Scientist: The target is a nuclear transport factor 2 family protein from Allomuricauda, or possibly one domain of it.

Target sequence: MGKIRISKQIILFIGVIAITSCASSTDQKQLDKEMVLQTLKKFDDAVIERDEATLNALTATNLSYGHSSGKIQEKAEFVDDVVNGSFQFVSITNDNQSVNISENVAIVRHILSADATNAGQPAKVHIGIIMVFQLDENDKMVLLARQAYRLPS

Starting minibinder, 85 residues: NERERRRKLIRLLEQLIESDGEKERIIKQIYDILEEVLDDDDTSDEFREAAKELYSFLMGYQDYGGIGNPKPVLRRFINALRGLK

Predicted starting complex, target first:
Amino acid sequence: MGKIRISKQIILFIGVIAITSCASSTDQKQLDKEMVLQTLKKFDDAVIERDEATLNALTATNLSYGHSSGKIQEKAEFVDDVVNGSFQFVSITNDNQSVNISENVAIVRHILSADATNAGQPAKVHIGIIMVFQLDENDKMVLLARQAYRLPS
Amino acid sequence: NERERRRKLIRLLEQLIESDGEKERIIKQIYDILEEVLDDDDTSDEFREAAKELYSFLMGYQDYGGIGNPKPVLRRFINALRGLK
């Protein structure tokens, strides 16, 4: 009876549990919410300041930058438009912000409010935004895609 | 040629100023010409810069729901285009 080794069959059980816990996202991510928000802050500041070097550093080579009009800009056109275009942001506030991270990609949603000018005319901005940031192969966080959309009345 | 594109662009800008509700079709026709101007390596520097500026203005105007009265700015673009050589 005492040699039944009855208590031993549970031991195999422990090894199985340890295997199932390793699927957590920890080792594939240097990407976290703070990194994304810091990059977003730098991007918005570079837009306000029309900082060409920073805009180029913070955007992917294959950037897709969409306007609520349906116009989509590639990187070179986007950067030139921010630096030299008629629309100038004066201040930016991002409200109702959410950050969802999946592997090396972050999806940011917020409501953008801003003071701006357009060809010297005062403008106010209140628009919905989705942004896709990625951590590239050099561990640089860059904007891959952005879409603006009109908010419902 | 460049003069033909400029004249067509001016006519469309005038139509845009006169329109009270159907601006999207006119703006699309303006974009089509602006893209031709910007894609043409033979476009003069002055016309290219005017085209970039107008494109940027219209995108901002459309993105933010026609902020303010665009007519004074549109007239400025017409005058600039008429002043090109």

What is the site like?

Colleague: The target offers a polar patch around His67, Ser68, Ser69 and Lys71, a hydrophobic patch including Phe87, Val125 and Ile127, and a stretch from Asn118 to Ala123. All structures and outcomes here are computed predictions, not measurements.

Scientist: The first step changes the binder's Ser56, hydrogen-bonded to target Asp81 and Ser86; Asp63, hydrogen-bonded to target His67, Ser68 and Ser69; and Gly65, grazing target Arg150. Good or bad for binding: Ser56Asn, Asp63Lys and Gly65Asp?

Colleague: Bad, by prediction, so the start remains the working design. The binder has no reliable placement. Reversing its charge at 63 may disrupt the hydrogen bonds, but the substitutions can't be separated.

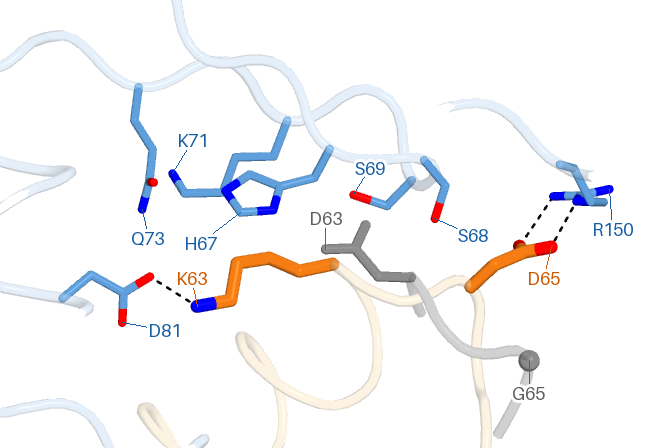
Asp63Lys and Gly65Asp, old side chains gray and new ones orange, with target residues including His67, Ser68 and Arg150 in blue. Each close-up shows one of several predicted models, with close polar atoms joined by dashes; the description keeps to bonds found in a majority of the models.

Scientist: Binder Asn69, in a loop, hydrogen-bonds through its backbone to target Gln121. What does Asn69Asp do to binding?

Colleague: Nothing notable; predicted binding holds steady, and it isn't kept. Aspartate only brushes Gln121, and binder Val73 loses target Ala119, suggesting these contacts have some slack.

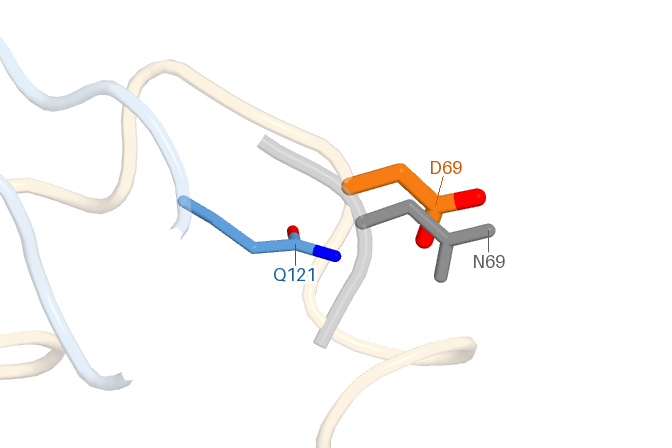
Asn69Asp beside target Gln121.

Scientist: Binder loop residue Asp41 has no consistent target contact. Does Asp41Glu weaken or strengthen binding?

Colleague: Neither; it's predicted to be steady, and Asp41 stays. Glutamate keeps the charge and also finds no partner.

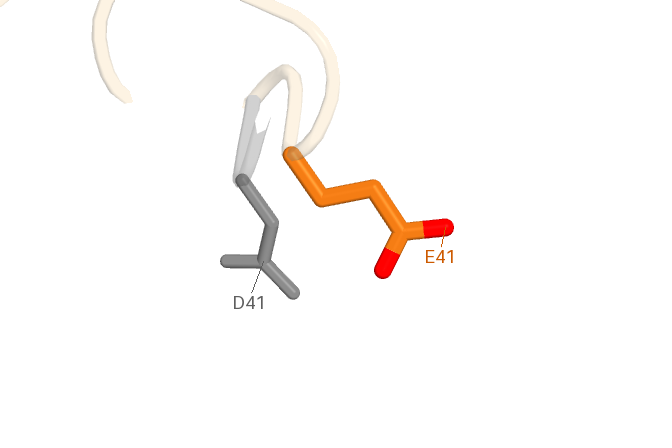
Asp41Glu, with no target residue nearby.

Scientist: Glu53, in the binder's third helix, skims target Ser86. Should Glu53Asp go into the affinity-maturation round?

Colleague: Optional; modelled binding seems unaffected, and it's left out. The shorter acid still skims Ser86, although binder Tyr55 loses its hydrogen bond to target Lys71.

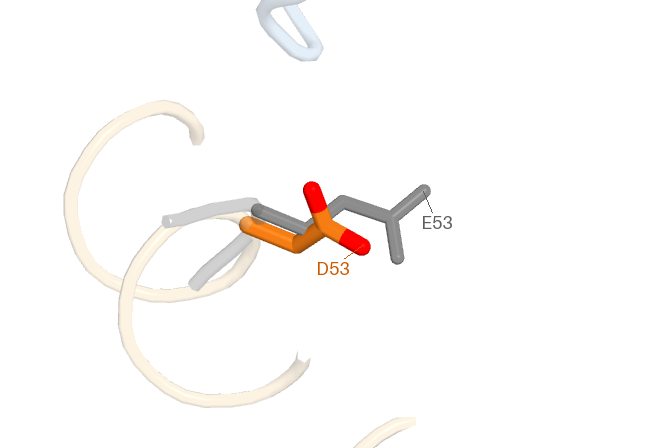
Glu53Asp, with no target residue close enough to draw.

Scientist: Binder Gln62 contacts target Ser69 and Arg150, binder Asp63 engages the polar patch, and binder Arg76 grazes target Ala119. Good or bad for binding: Gln62Glu, Asp63Ile and Arg76Leu?

Colleague: Bad, as computed, and they're dropped. No trustworthy pose emerges. Isoleucine's side chain can't accept aspartate's hydrogen bonds, which is one possible cause.

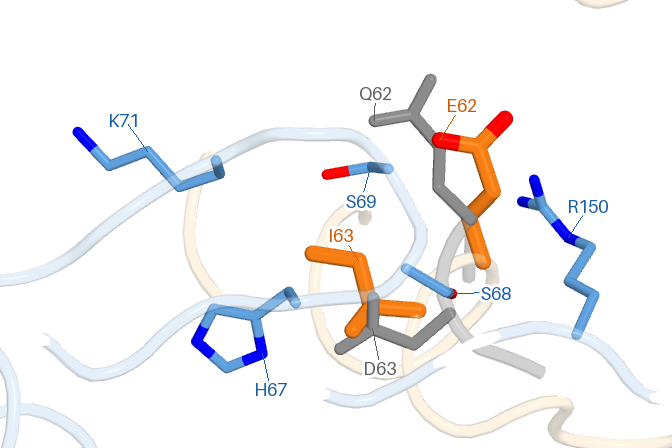
Asp63Ile and Gln62Glu near target His67, Ser69 and Arg150.

Scientist: Glu35, in the binder's second helix, just reaches target Lys71. What does Glu35Asp do to binding?

Colleague: Predicted binding holds steady, so Glu35 stays. Aspartate forms a salt bridge with Lys71, perhaps worth little because water competes for both charges.

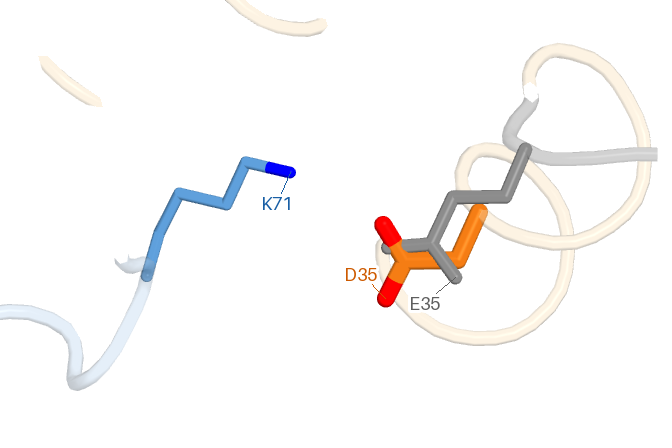
Glu35Asp beside target Lys71.

Scientist: Binder Lys52 forms a salt bridge with target Asp80, binder Tyr55 packs against and hydrogen-bonds to target Lys71, and binder Gly68 has no regular partner. Do Lys52Ala, Tyr55Val and Gly68Val weaken or strengthen binding?

Colleague: They strengthen it in the prediction, and all enter the working design. Positions 52 and 55 lose their contacts, and binder Ser56 its bond to target Asp81, while Val68 rests against target Ala123. The new nonpolar packing may help, though no substitution is isolated.

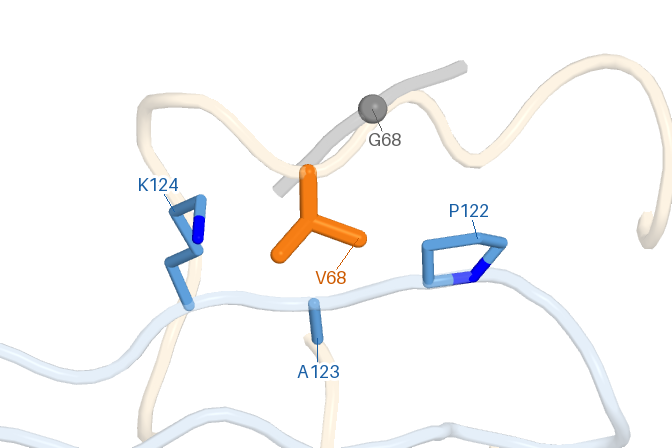
Gly68Val beside target Pro122, Ala123 and Lys124.

Scientist: Tyr61, in the binder's third helix, lightly touches target Asn118. Should Tyr61Thr go into affinity maturation?

Colleague: No; it seems to undermine predicted binding. Threonine touches Asn118 just as lightly, so the contacts don't explain it.

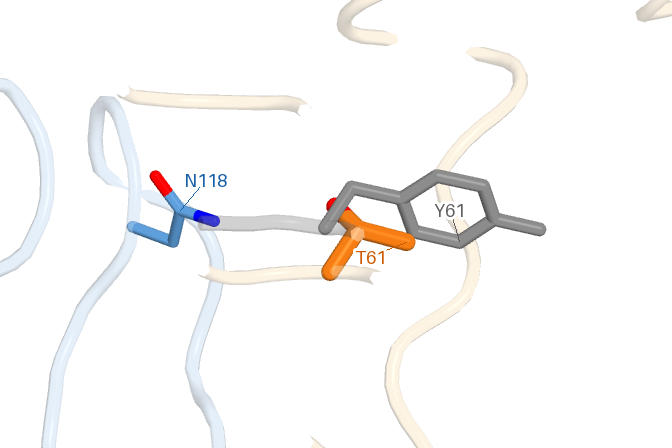
Tyr61Thr near target Asn118.

Scientist: Binder Met59 lies against target Lys71, binder Tyr64 against target Phe87, Phe89, Val125 and Ile127, and binder Ile67 against target Lys124. Good or bad for binding: Met59Phe, Tyr64Trp and Ile67Met?

Colleague: Very bad, by prediction, and none is kept. Phe59 adds target Gln73, but Trp64 loses Ile127 and Met67 makes only glancing contacts. Tryptophan may fit the hydrophobic patch poorly, though any of the three could be responsible.

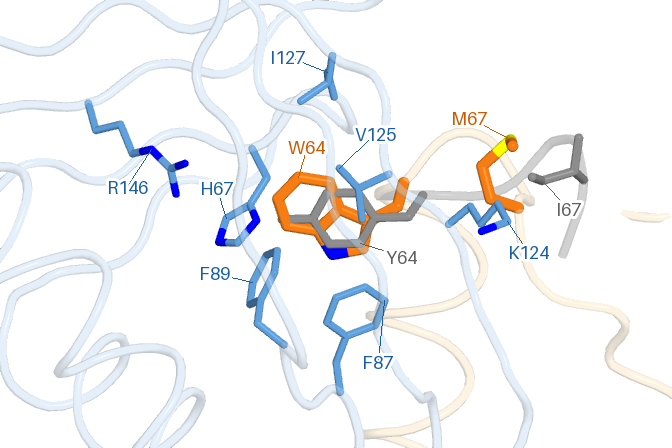
Tyr64Trp and Ile67Met near target Phe87, Phe89, Lys124, Val125 and Ile127.

Scientist: Binder Tyr61 and Pro72 graze target Asn118 and Gln121 respectively, while binder Val73 sits against target Ala119 and Gln121. What do Tyr61Leu, Pro72Asn and Val73Tyr do to binding?

Colleague: They greatly weaken predicted binding and are discarded. The pose becomes uncertain; possibly tyrosine is too bulky for valine's place.

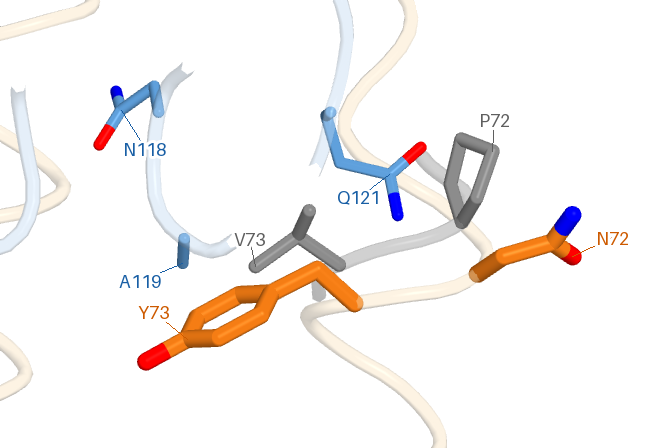
Val73Tyr and Pro72Asn near target Asn118, Ala119 and Gln121.

Scientist: Binder Tyr64 covers the hydrophobic patch. Does Tyr64Val weaken or strengthen binding?

Colleague: It weakens computed binding, so tyrosine stays. Valine retains target Phe87 and Val125 but loses Phe89 and Ile127, probably because it is too small to span them.

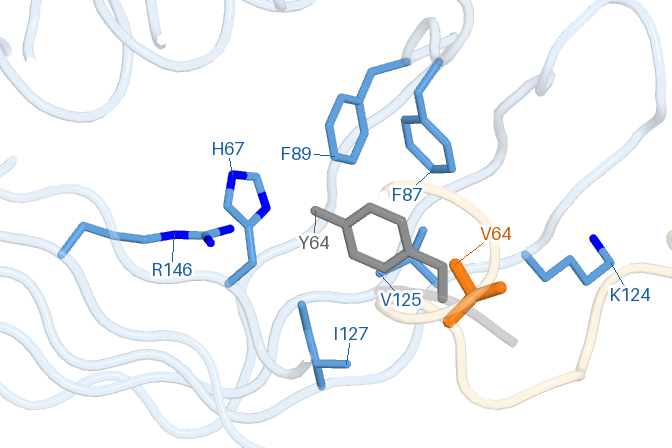
Tyr64Val facing target Phe87, Phe89, Val125 and Ile127.

Scientist: Binder Phe57 contacts target Ser86 and Asn118, binder Asp63 holds the polar patch, and binder Arg76 now hydrogen-bonds to target Ala119's backbone. Should Phe57Met, Asp63Leu and Arg76His go forward?

Colleague: No; they're expected to undermine binding severely, and the binder can't be placed reliably. Losing aspartate's hydrogen bonds would fit every replacement at 63, but each comes with other substitutions.

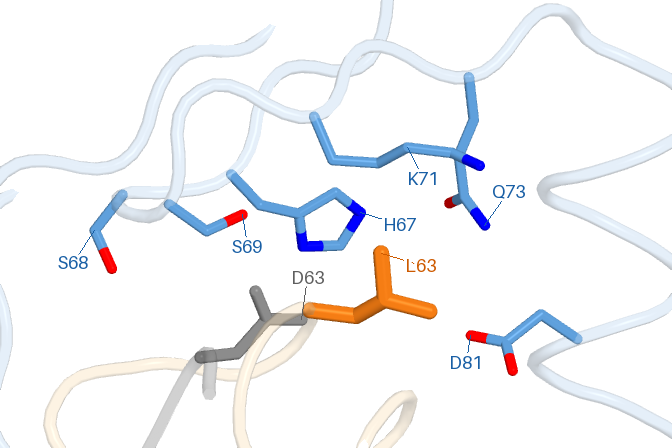
Asp63Leu near target His67, Ser68, Ser69 and Lys71.

Scientist: Binder Met59 leans on target Lys71, and binder Asn69's backbone bonds to target Gln121. Good or bad for binding: Met59Trp with Asn69Asp?

Colleague: Good, as predicted, and both join the working design. Trp59 spreads over target Lys71, Glu77 and Asp81, while Asp69 keeps the backbone bond. The broad indole ring is the likelier contributor, since Asn69Asp alone is neutral, albeit in an earlier design.

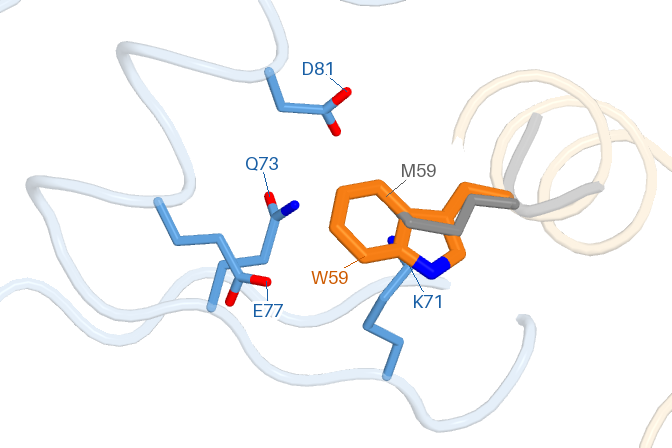
Met59Trp near target Lys71, Gln73, Glu77 and Asp81.

Scientist: Binder Ile67 now only brushes target Lys124. What does Ile67Pro do to binding?

Colleague: It strengthens predicted binding and is kept. Pro67 settles against target Asn118 and Gln121, and binder Gly66's backbone hydrogen-bonds to Asn118. Binder Val68 loses its packing and Asp69 its hydrogen bond. Proline restricts the backbone, which may favor a better-fitting loop shape.

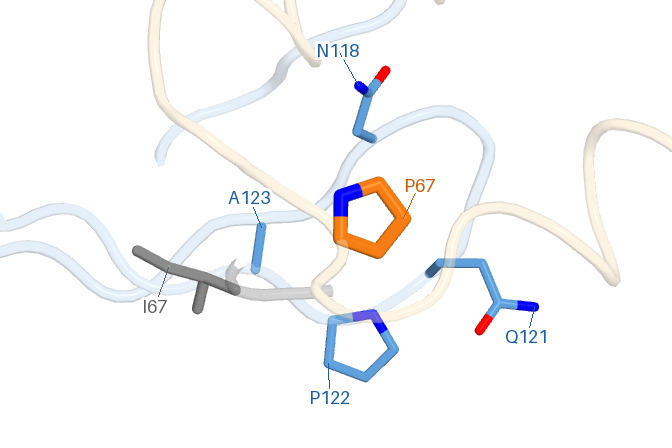
Ile67Pro, with the old binder laid onto the new pose, near target Asn118 and Gln121.

Scientist: Binder Gln62 now grazes target Ser69 and Arg150. Does Gln62Lys weaken or strengthen binding?

Colleague: It sharply weakens modelled binding, so glutamine stays. Lysine packs against Ser69, but binder Trp59 loses target Glu77 and Asp81, and binder Asp63 loses a salt bridge with target Lys71. Positive charge near Arg150 may shift the helix.

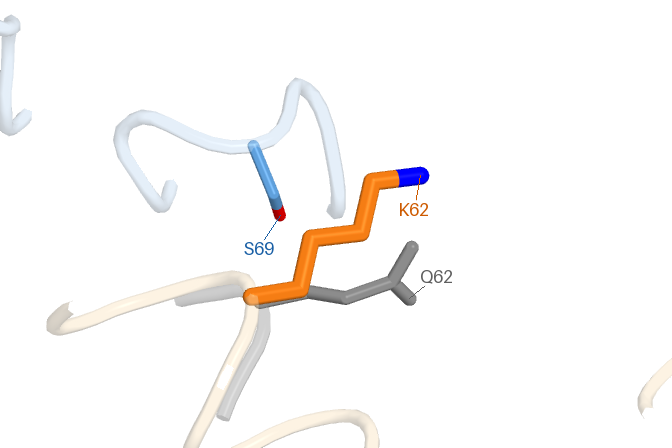
Gln62Lys beside target Ser69.

Scientist: Binder Asp32 and Val37 lack stable target contacts, and binder Tyr61 skims target Asn118. Should Asp32Glu, Val37Ala and Tyr61Ile go into affinity maturation?

Colleague: No; they seem to undermine predicted binding. They gain no contacts, and binder Gly66 and Pro67 lose their hold on Asn118. Tyr61 might support that loop, consistent with its other replacements, though the accompanying substitutions could matter too.

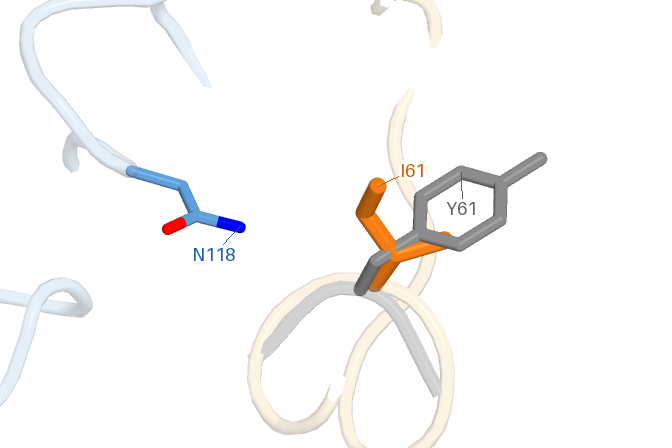
Tyr61Ile near target Asn118.

Scientist: Binder Pro72 just touches target Gln121, while binder Ala50 and Arg82 have no lasting target contact. Good or bad for binding: Ala50Val, Pro72Ala and Arg82Lys?

Colleague: Very bad in the prediction, so they're dropped. None of the new residues engages the target, and the binder's loop again loses target Asn118. The effect may be indirect, through loop shape or helix packing.

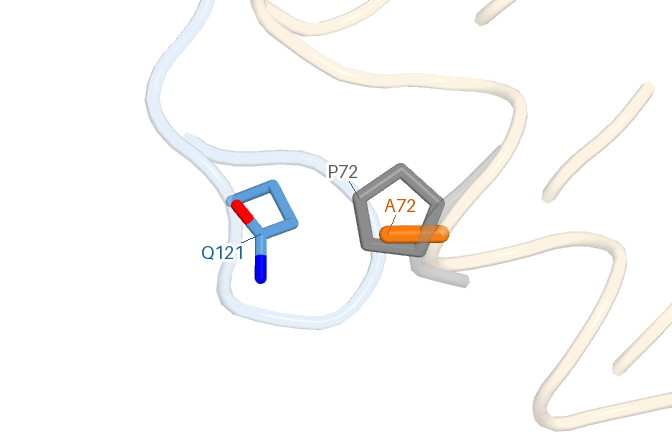
Pro72Ala near target Gln121.

Scientist: Which design comes out best overall?

Colleague: The one carrying Lys52Ala, Tyr55Val, Met59Trp, Ile67Pro, Gly68Val and Asn69Asp. It is predicted to bind far better than the start, with a confidently modelled interface.

Final sequence: NERERRRKLIRLLEQLIESDGEKERIIKQIYDILEEVLDDDDTSDEFREAAAELVSFLWGYQDYGGPVDPKPVLRRFINALRGLK

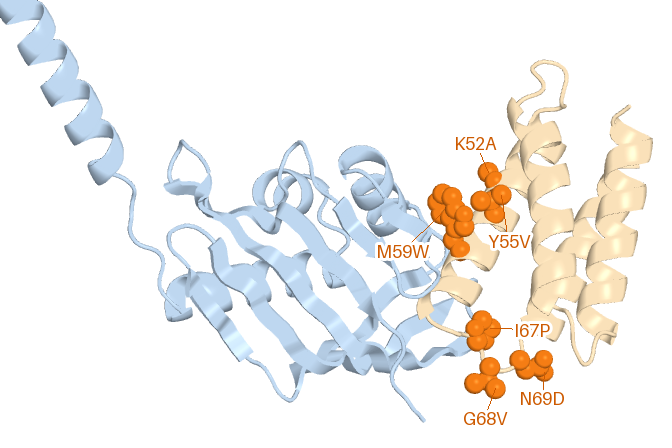
The final complex, target pale blue and binder pale orange, with side chains that differ from the start as orange spheres.

Scientist: What does this target want from a binder?

Colleague: On the binder's third helix, the predictions favor tryptophan at 59 across target Lys71, Glu77 and Asp81; aspartate at 63 for target His67, Ser69 and Lys71, despite Asp81's like charge nearby; and tyrosine at 64 to span the hydrophobic patch. They favor proline at binder position 67 against target Asn118 and Gln121. Binder Phe57, Gly66, Val73 and Arg76 also hold that stretch, while binder Ser56 bonds to target Ser86's backbone.

In the binder, the predictions disfavor lysine at 62, valine at 64 and threonine at 61. Replacing Asp63 or Pro72 also looks risky, though that evidence comes only from combined substitutions. Even a residue with little direct contact, such as Tyr61, can be worth preserving.